A minibinder against a putative pre-16S rRNA nuclease

The starting design was a 67-residue, three-helix minibinder set against a putative pre-16S rRNA nuclease from Desulfurobacteriaceae.

Target sequence, possibly one domain of the protein: MKRVMALDVGFKKIGIAVSDPLLLTANPHSIIYRKSNKETFSKLLELIEKLDVGKIIIGIPISSEGKETKMAEKIKKFALKLDSFLKERGKKIEIVFIDESYSSLEAKELCRFLGKTEKEEIDDIAAALMLKEWLKVSTMY

Starting binder: SEEERRRLFDEFADRLFFAYDKALQRGNPALERQVEDAAKQVRRFRMTGRPSPEELRAIIDRIERRA

All structures and binding changes described here were computed, and none was measured.

The binder's first two helices sat against a target loop running from D20 to L24. Binder residues F9, A13 and V42 touched the target's L24, Y20 and V35 touched its L22, and A39 met both leucines. The binder's F17 spread across target residues D20, L22, L24 and T25, while its R43 lay along L23 and L24. At one edge, the binder's Y20 and E36 hydrogen-bonded to the backbone of the target's M1. At another, its R46 and M47 approached a target helix around K136. Each trial mutated the best design so far, called the template.

Trial 1 combined A to V at position 13, L to V at position 16, E to F at position 36 and K to M at position 40. Modeling suggested a large loss of affinity. In the template, A13 had touched the target's L24, L16 had grazed its L22, and E36 had bonded to its M1, while K40 had no lasting partner. The variant could not be placed reliably, so there were no new contacts to read and no single mutation to blame.

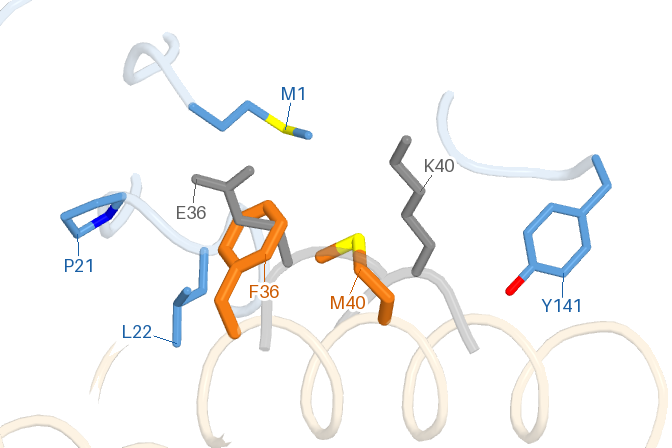
E to F at position 36 and K to M at position 40, with old side chains in gray, new ones in orange, and target residues M1, P21, L22 and Y141 in blue. Each close-up shows one of several predicted models, with close polar atoms joined by dashes; the description keeps to bonds found in a majority of the models.

Trial 2, E to D at position 36, gave what was predicted to be a looser binder than the template. Aspartate kept the charge but was one methylene shorter, so it may have failed to reach the backbone of the target's M1. The variant's placement was too uncertain to confirm that.

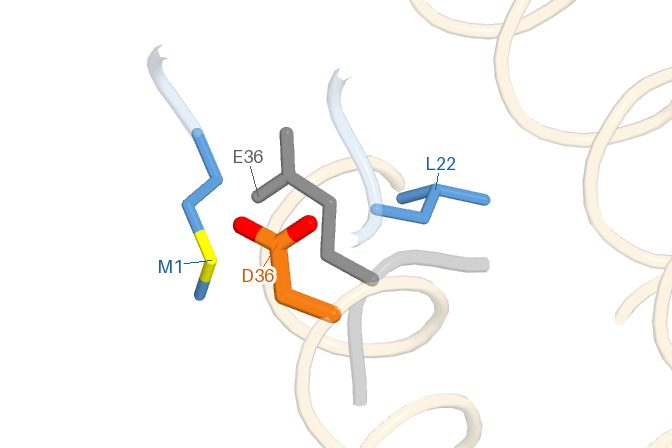
E to D at position 36, with target residues M1 and L22.

For trial 3, M to D at position 47, the computed change in binding was negligible. The methionine had rested against the target's K136 and V137, whereas the aspartate only brushed K136, T139 and M140. The binder's F17 also lost touch with the target's T25. Hydrophobic packing at position 47 apparently contributed little, and the template stayed as it was.

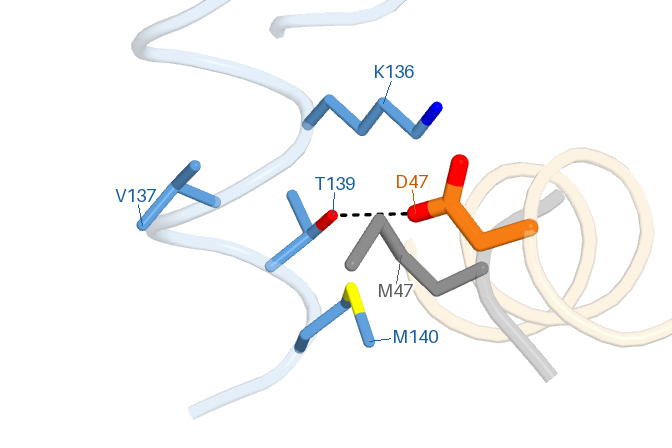
M to D at position 47, with target residues K136, V137, T139 and M140.

Trial 4 changed F to M at position 9, and the prediction was worse binding. The phenyl ring had lain against the target's L24, and with methionine no dependable arrangement emerged. A flexible chain may have been a poor substitute for a flat, rigid surface beside that leucine, even though both were hydrophobic.

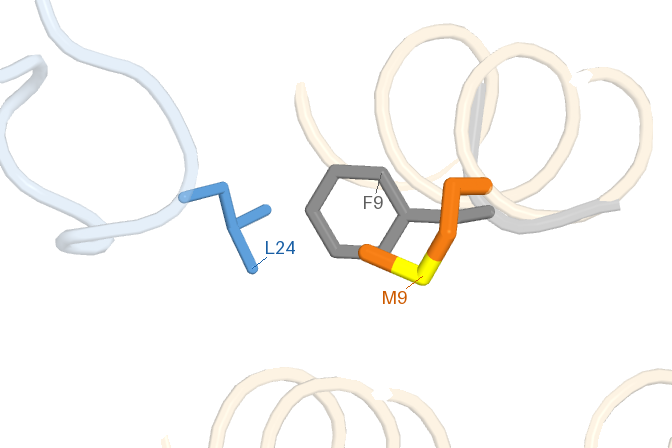
F to M at position 9, overlaid on the template's pose, with target residue L24.

Next to the template, the trial 5 variant, F to I at position 17, was predicted to bind far better. Of the four target residues the phenylalanine had touched, isoleucine kept only D20, and the binder's R43 also let go of the target's L23. The contacts alone therefore did not explain the gain. Perhaps the ring had crowded the loop, and a compact branched side chain let the helices settle around it. This variant became the template.

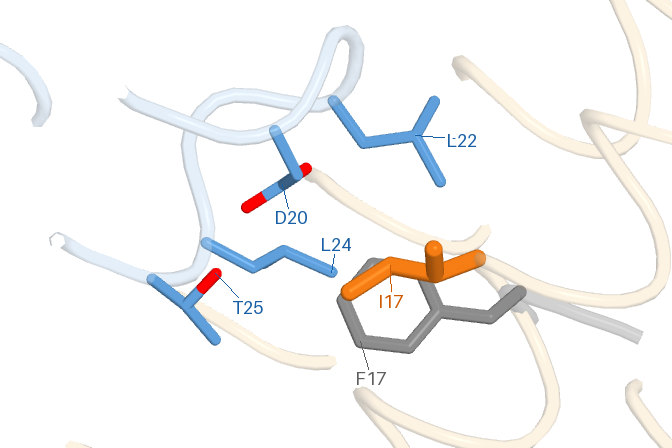
F to I at position 17, with target residues D20, L22, L24 and T25.

Trial 6 brought together F to L at position 9, I to E at position 17, E to D at position 36 and A to Y at position 39. Modeled affinity fell sharply, and the complex was left poorly defined. Glutamate may have been repelled by the target's D20, and tyrosine may have been too large beside its L22 and L24. The aspartate had already done badly alone, but the four effects could not be separated.

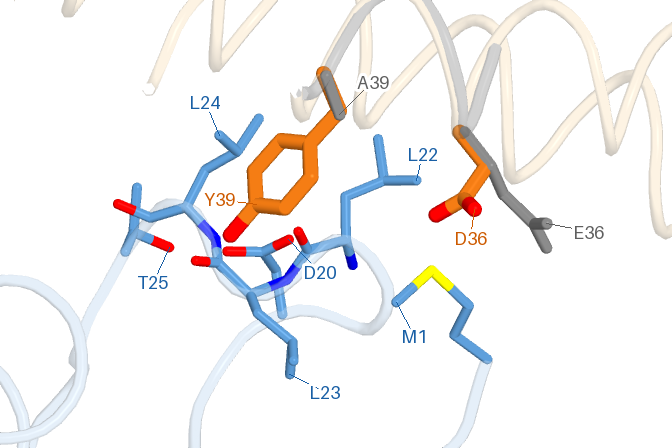
E to D at position 36 and A to Y at position 39, overlaid on the template's pose, with target residues M1, D20 and L22 to T25.

Trial 7, P to A at position 53, left the binder neither tighter nor looser in the prediction. The position lay in the third helix, and neither residue there made a persistent contact with the target. The mutation was not carried forward.

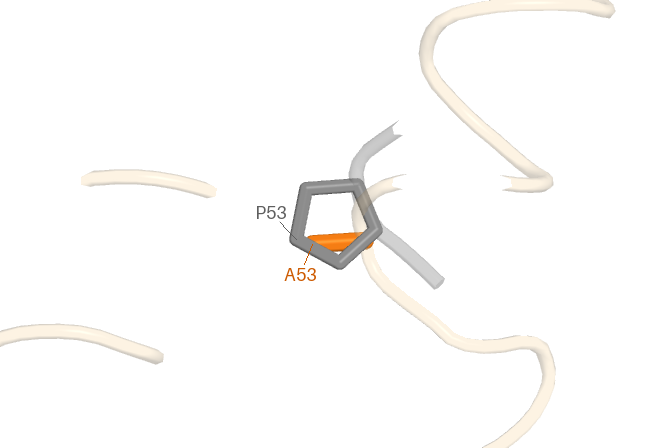
P to A at position 53, with no target residue near enough to draw.

Trial 8 made four mutations: F to I at position 9, A to F at position 13, Y to A at position 20 and V to M at position 35. The computed result was a large decrease in binding. Positions 9 and 13 had faced the target's L24, and positions 20 and 35 its L22, so the packing around both leucines was altered at once. Alanine also lacked the hydroxyl for bonding to the target's M1. With no trustworthy structure, any of these could have been responsible.

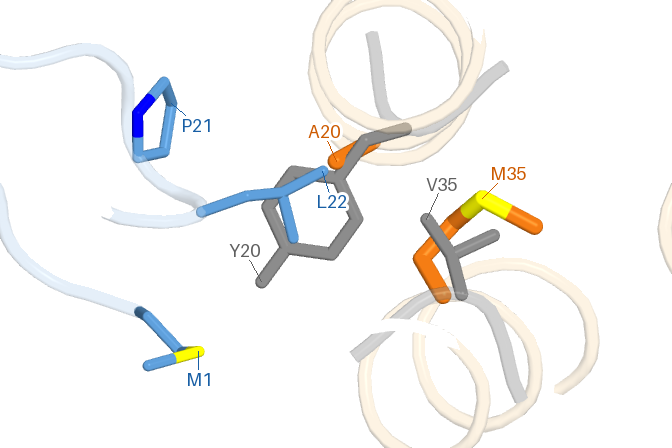
Y to A at position 20 and V to M at position 35, overlaid on the template's pose, with target residues M1, P21 and L22.

Trial 9 changed I to V at position 17, and the expectation from modeling was weaker binding. Valine touched the target's D20 just as isoleucine had, so no partner was lost. Since both the larger phenylalanine and the smaller valine fared worse, the position seemed to need a fairly exact size and shape.

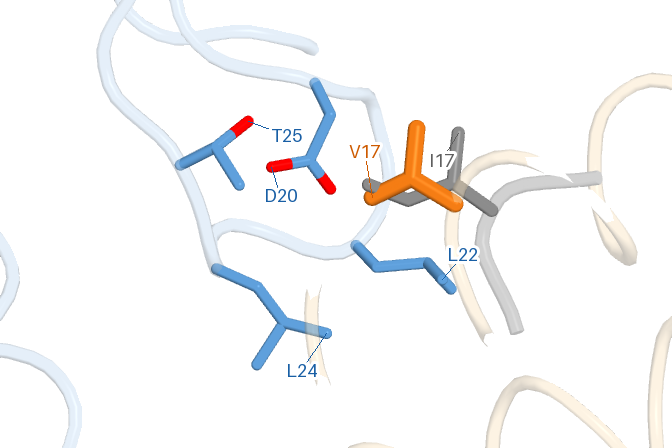
I to V at position 17, with target residues D20, L22, L24 and T25.

Trial 10 combined R to M at position 5, R to E at position 6, F to Y at position 9 and V to I at position 35. Compared with the template, this variant was predicted to bind better. Tyrosine kept a ring against the target's L24 and added a hydrogen bond to that residue's backbone. Replacing R6 removed a positive charge near the target's K132, although the glutamate found no regular partner and the binder's R46 now came close to that lysine. I35 stayed on the target's L22, and position 5 remained out of contact. The new bond and the removed charge were both plausible contributors, but neither was tested alone. All four mutations entered the template.

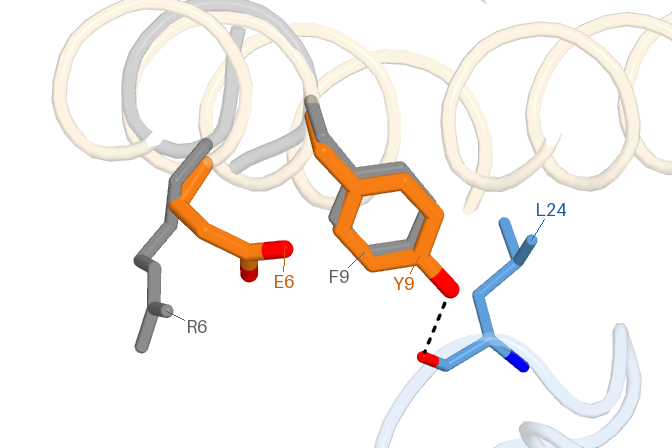
F to Y at position 9 and R to E at position 6, with target residue L24.

In trial 11, L to Y at position 16, modeling suggested that the binder lost much of its affinity. In this template the leucine rested on the target's L24. Tyrosine instead touched and hydrogen-bonded to the target's N27, and the binder shifted. The new bond apparently did not make up for disturbing the fit around the loop.

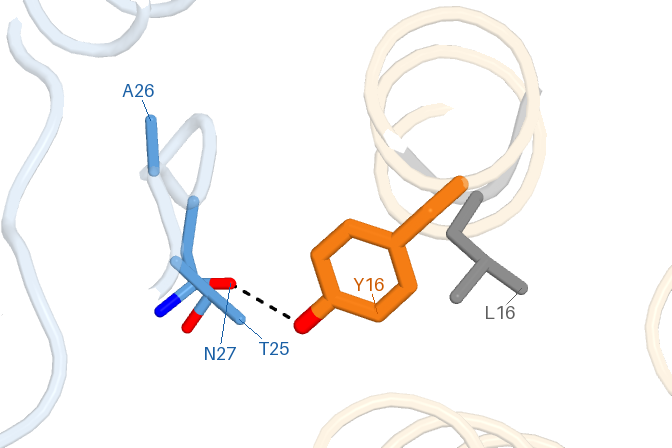
L to Y at position 16, with the old binder overlaid on the new pose, and target residues T25, A26 and N27.

Trial 12 introduced Y to N at position 9, A to D at position 39, R to L at position 44 and R to M at position 46. The prediction was a much looser binder, with no well-defined position on the target. Methionine should have eased repulsion from the target's K132 and K136, and R44 had no stable contact to lose. Any benefit was probably outweighed by removing the ring from the target's L24, by putting a carboxylate against its L22 and L24, or by both.

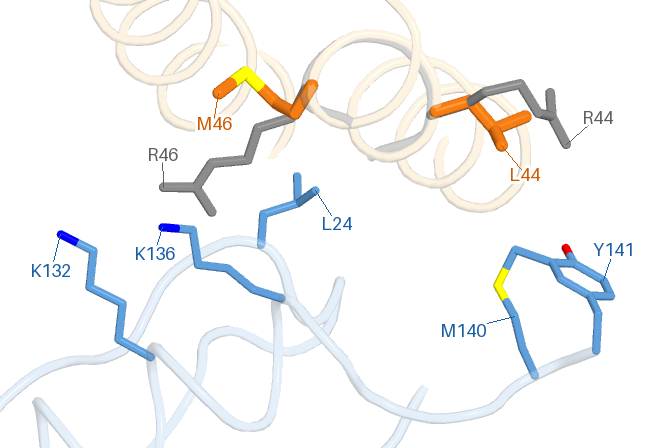
R to M at position 46 and R to L at position 44, overlaid on the template's pose, with target residues L24, K132, K136, M140 and Y141.

For trial 13, A to W at position 39, the computed change was a steep drop in binding. The alanine's methyl group had sat against both L22 and L24 of the target, and the tryptophan variant could not be seated with any certainty. The simplest reading was that the second helix came too close to the loop here to admit a bulky side chain.

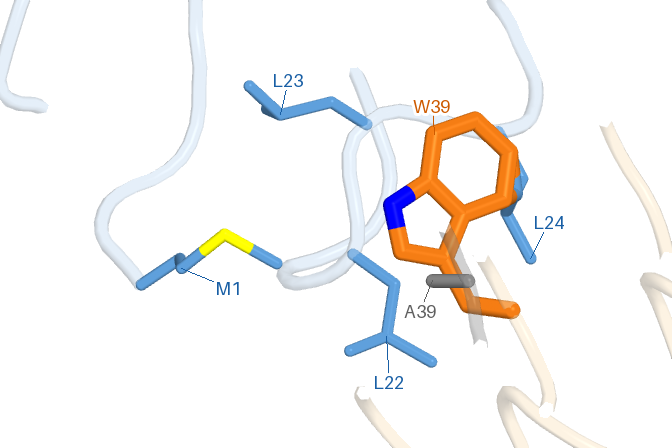
A to W at position 39, with target residues M1, L22, L23 and L24.

Trial 14 changed A to Y at position 13, and predicted binding was worse. Alanine had touched only the target's L24, whereas tyrosine also reached D20 and T25. Its neighbors rearranged: L16 lost the target's L24, I17 moved from the target's D20 to P21 and L22, and E36 gained a hydrogen bond to the backbone of the target's M1. The ring seemed to have won its contacts by displacing residues that were already well placed.

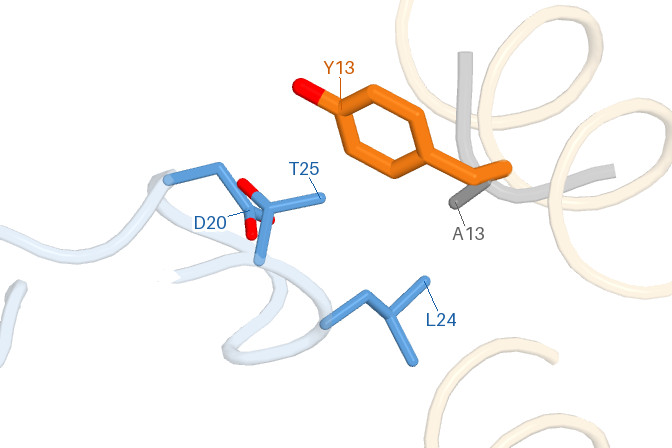
A to Y at position 13, with target residues D20, L24 and T25.

The trial 15 variant, D to S at position 14, was predicted to bind about as well as the template. Neither side chain engaged the target consistently. The binder's I17 picked up a contact with the target's L24 to no evident benefit, and the template kept its aspartate.

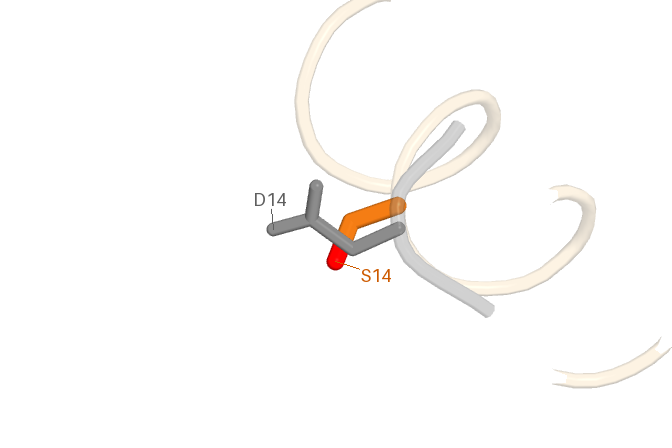
D to S at position 14, with no target residue near enough to draw.

Trial 16 combined I to M at position 17, Y to L at position 20, A to E at position 39 and R to M at position 43. Modeling pointed to a large loss of affinity and gave no reliable complex. In the template, Y20 and R43 had hydrogen-bonded to the target's backbone at M1 and L22, respectively, which their new side chains could not be expected to do. The variant also gave up the isoleucine beside the target's D20 and brought a charge to its leucines, leaving several possible causes.

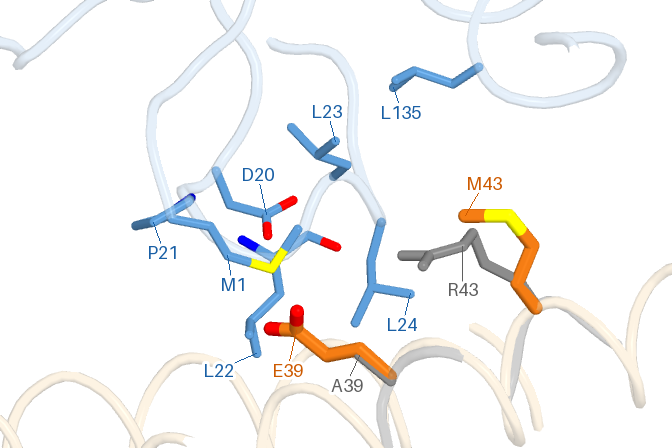
R to M at position 43 and A to E at position 39, overlaid on the template's pose, with target residues M1, D20 to L24 and L135.

Trial 17 brought in A to T at position 13, I to Q at position 35, A to V at position 39 and R to Y at position 46. The binder was predicted to be far looser, and its placement was unresolved. Branched residues in place of the two alanines may have crowded the loop or weakened the helices, and glutamine offered a polar group where isoleucine had met the target's L22. The effect of tyrosine near the target's K136 could not be picked out.

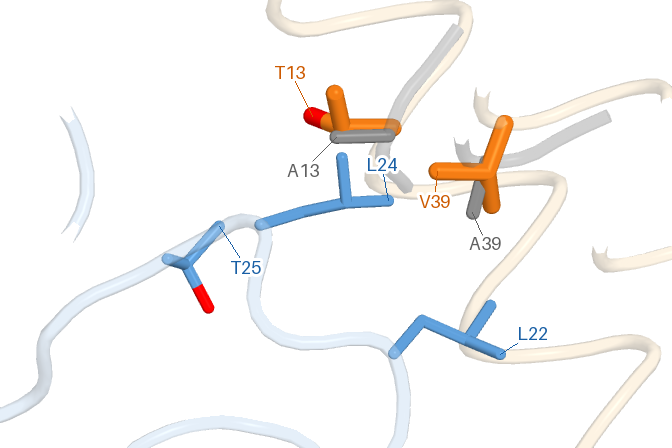
A to V at position 39 and A to T at position 13, with target residues L22, L24 and T25.

For trial 18, R to Q at position 43, there was essentially no computed change in binding. Arginine had bonded to the backbone of the target's L22. Glutamine bonded to that of L23 instead, stayed against L24 and reached T139, while the binder's V42 lost contact with the target's L24. One long polar side chain seemed able to stand in for the other, and the template kept arginine.

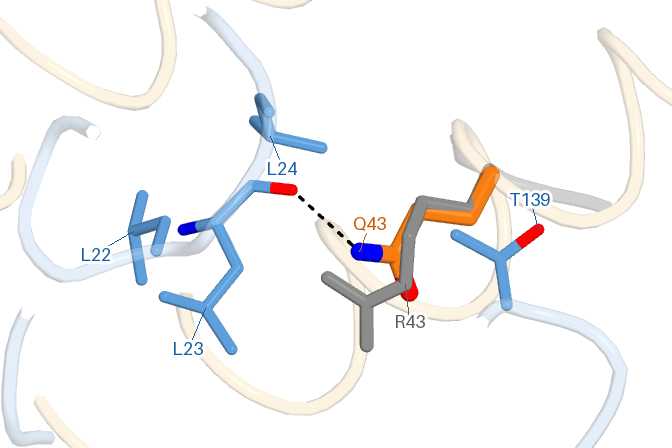
R to Q at position 43, with target residues L22, L23, L24 and T139.

Trial 19 combined D to N at position 10, Q to L at position 41, E to A at position 54 and E to T at position 55. The prediction was much worse binding. None of these positions held a sustained contact with the target before or after, so the interface offered no explanation. Removing three negative charges might have affected the binder's own fold or its attraction to the target, but that remained conjecture.

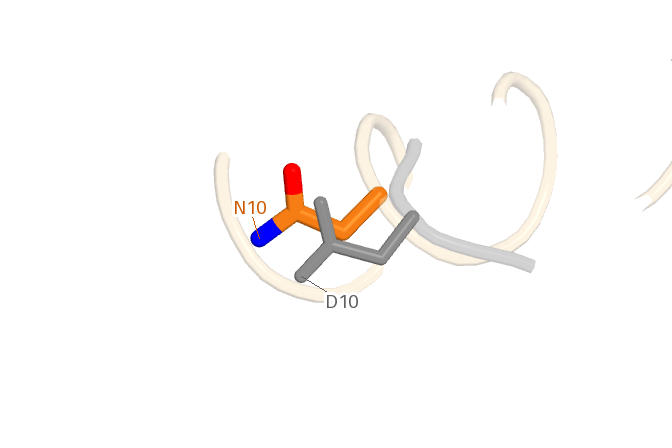
D to N at position 10, with no target residue near enough to draw.

The best design was the one from trial 10, which had a confidently modeled interface and was predicted to bind far better than the start. It carried R to M at position 5, R to E at position 6, F to Y at position 9, F to I at position 17 and V to I at position 35.

Final binder: SEEEMERLYDEFADRLIFAYDKALQRGNPALERQIEDAAKQVRRFRMTGRPSPEELRAIIDRIERRA

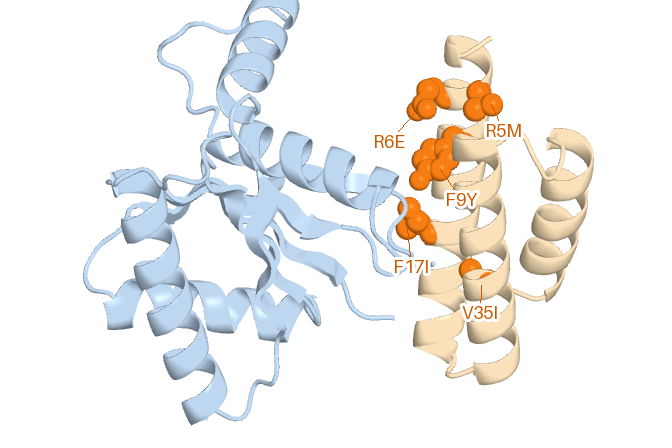
The whole final complex, with the target in pale blue, the binder in pale orange, and side chains that differ from the start as orange spheres.

The predictions favored a close hydrophobic fit around the target's L22 and L24, edged with hydrogen bonds to its backbone. On the binder, that meant an aromatic ring at position 9, with tyrosine able to add a backbone bond, and leucine at 16 and valine at 42, all facing the target's L24. Tyrosine at 20 and a branched hydrophobic residue at 35 covered the target's L22, although positions 20 and 35 were never varied alone and 42 was never varied at all. Isoleucine was preferred to phenylalanine and valine at 17, glutamate was preferred to aspartate at 36, and either arginine or glutamine served at 43. Positions 13 and 39 did best as alanine, while 14, 47 and 53 tolerated the substitutions tried.

The predictions argued most clearly against large rings at binder positions 13, 16, 17 and 39, even where they added contacts. Less directly, since the evidence came from combined mutations, they argued against placing a charge beside the target's leucines, giving up the backbone hydrogen bonds, or stripping several acidic residues from the binder's surface.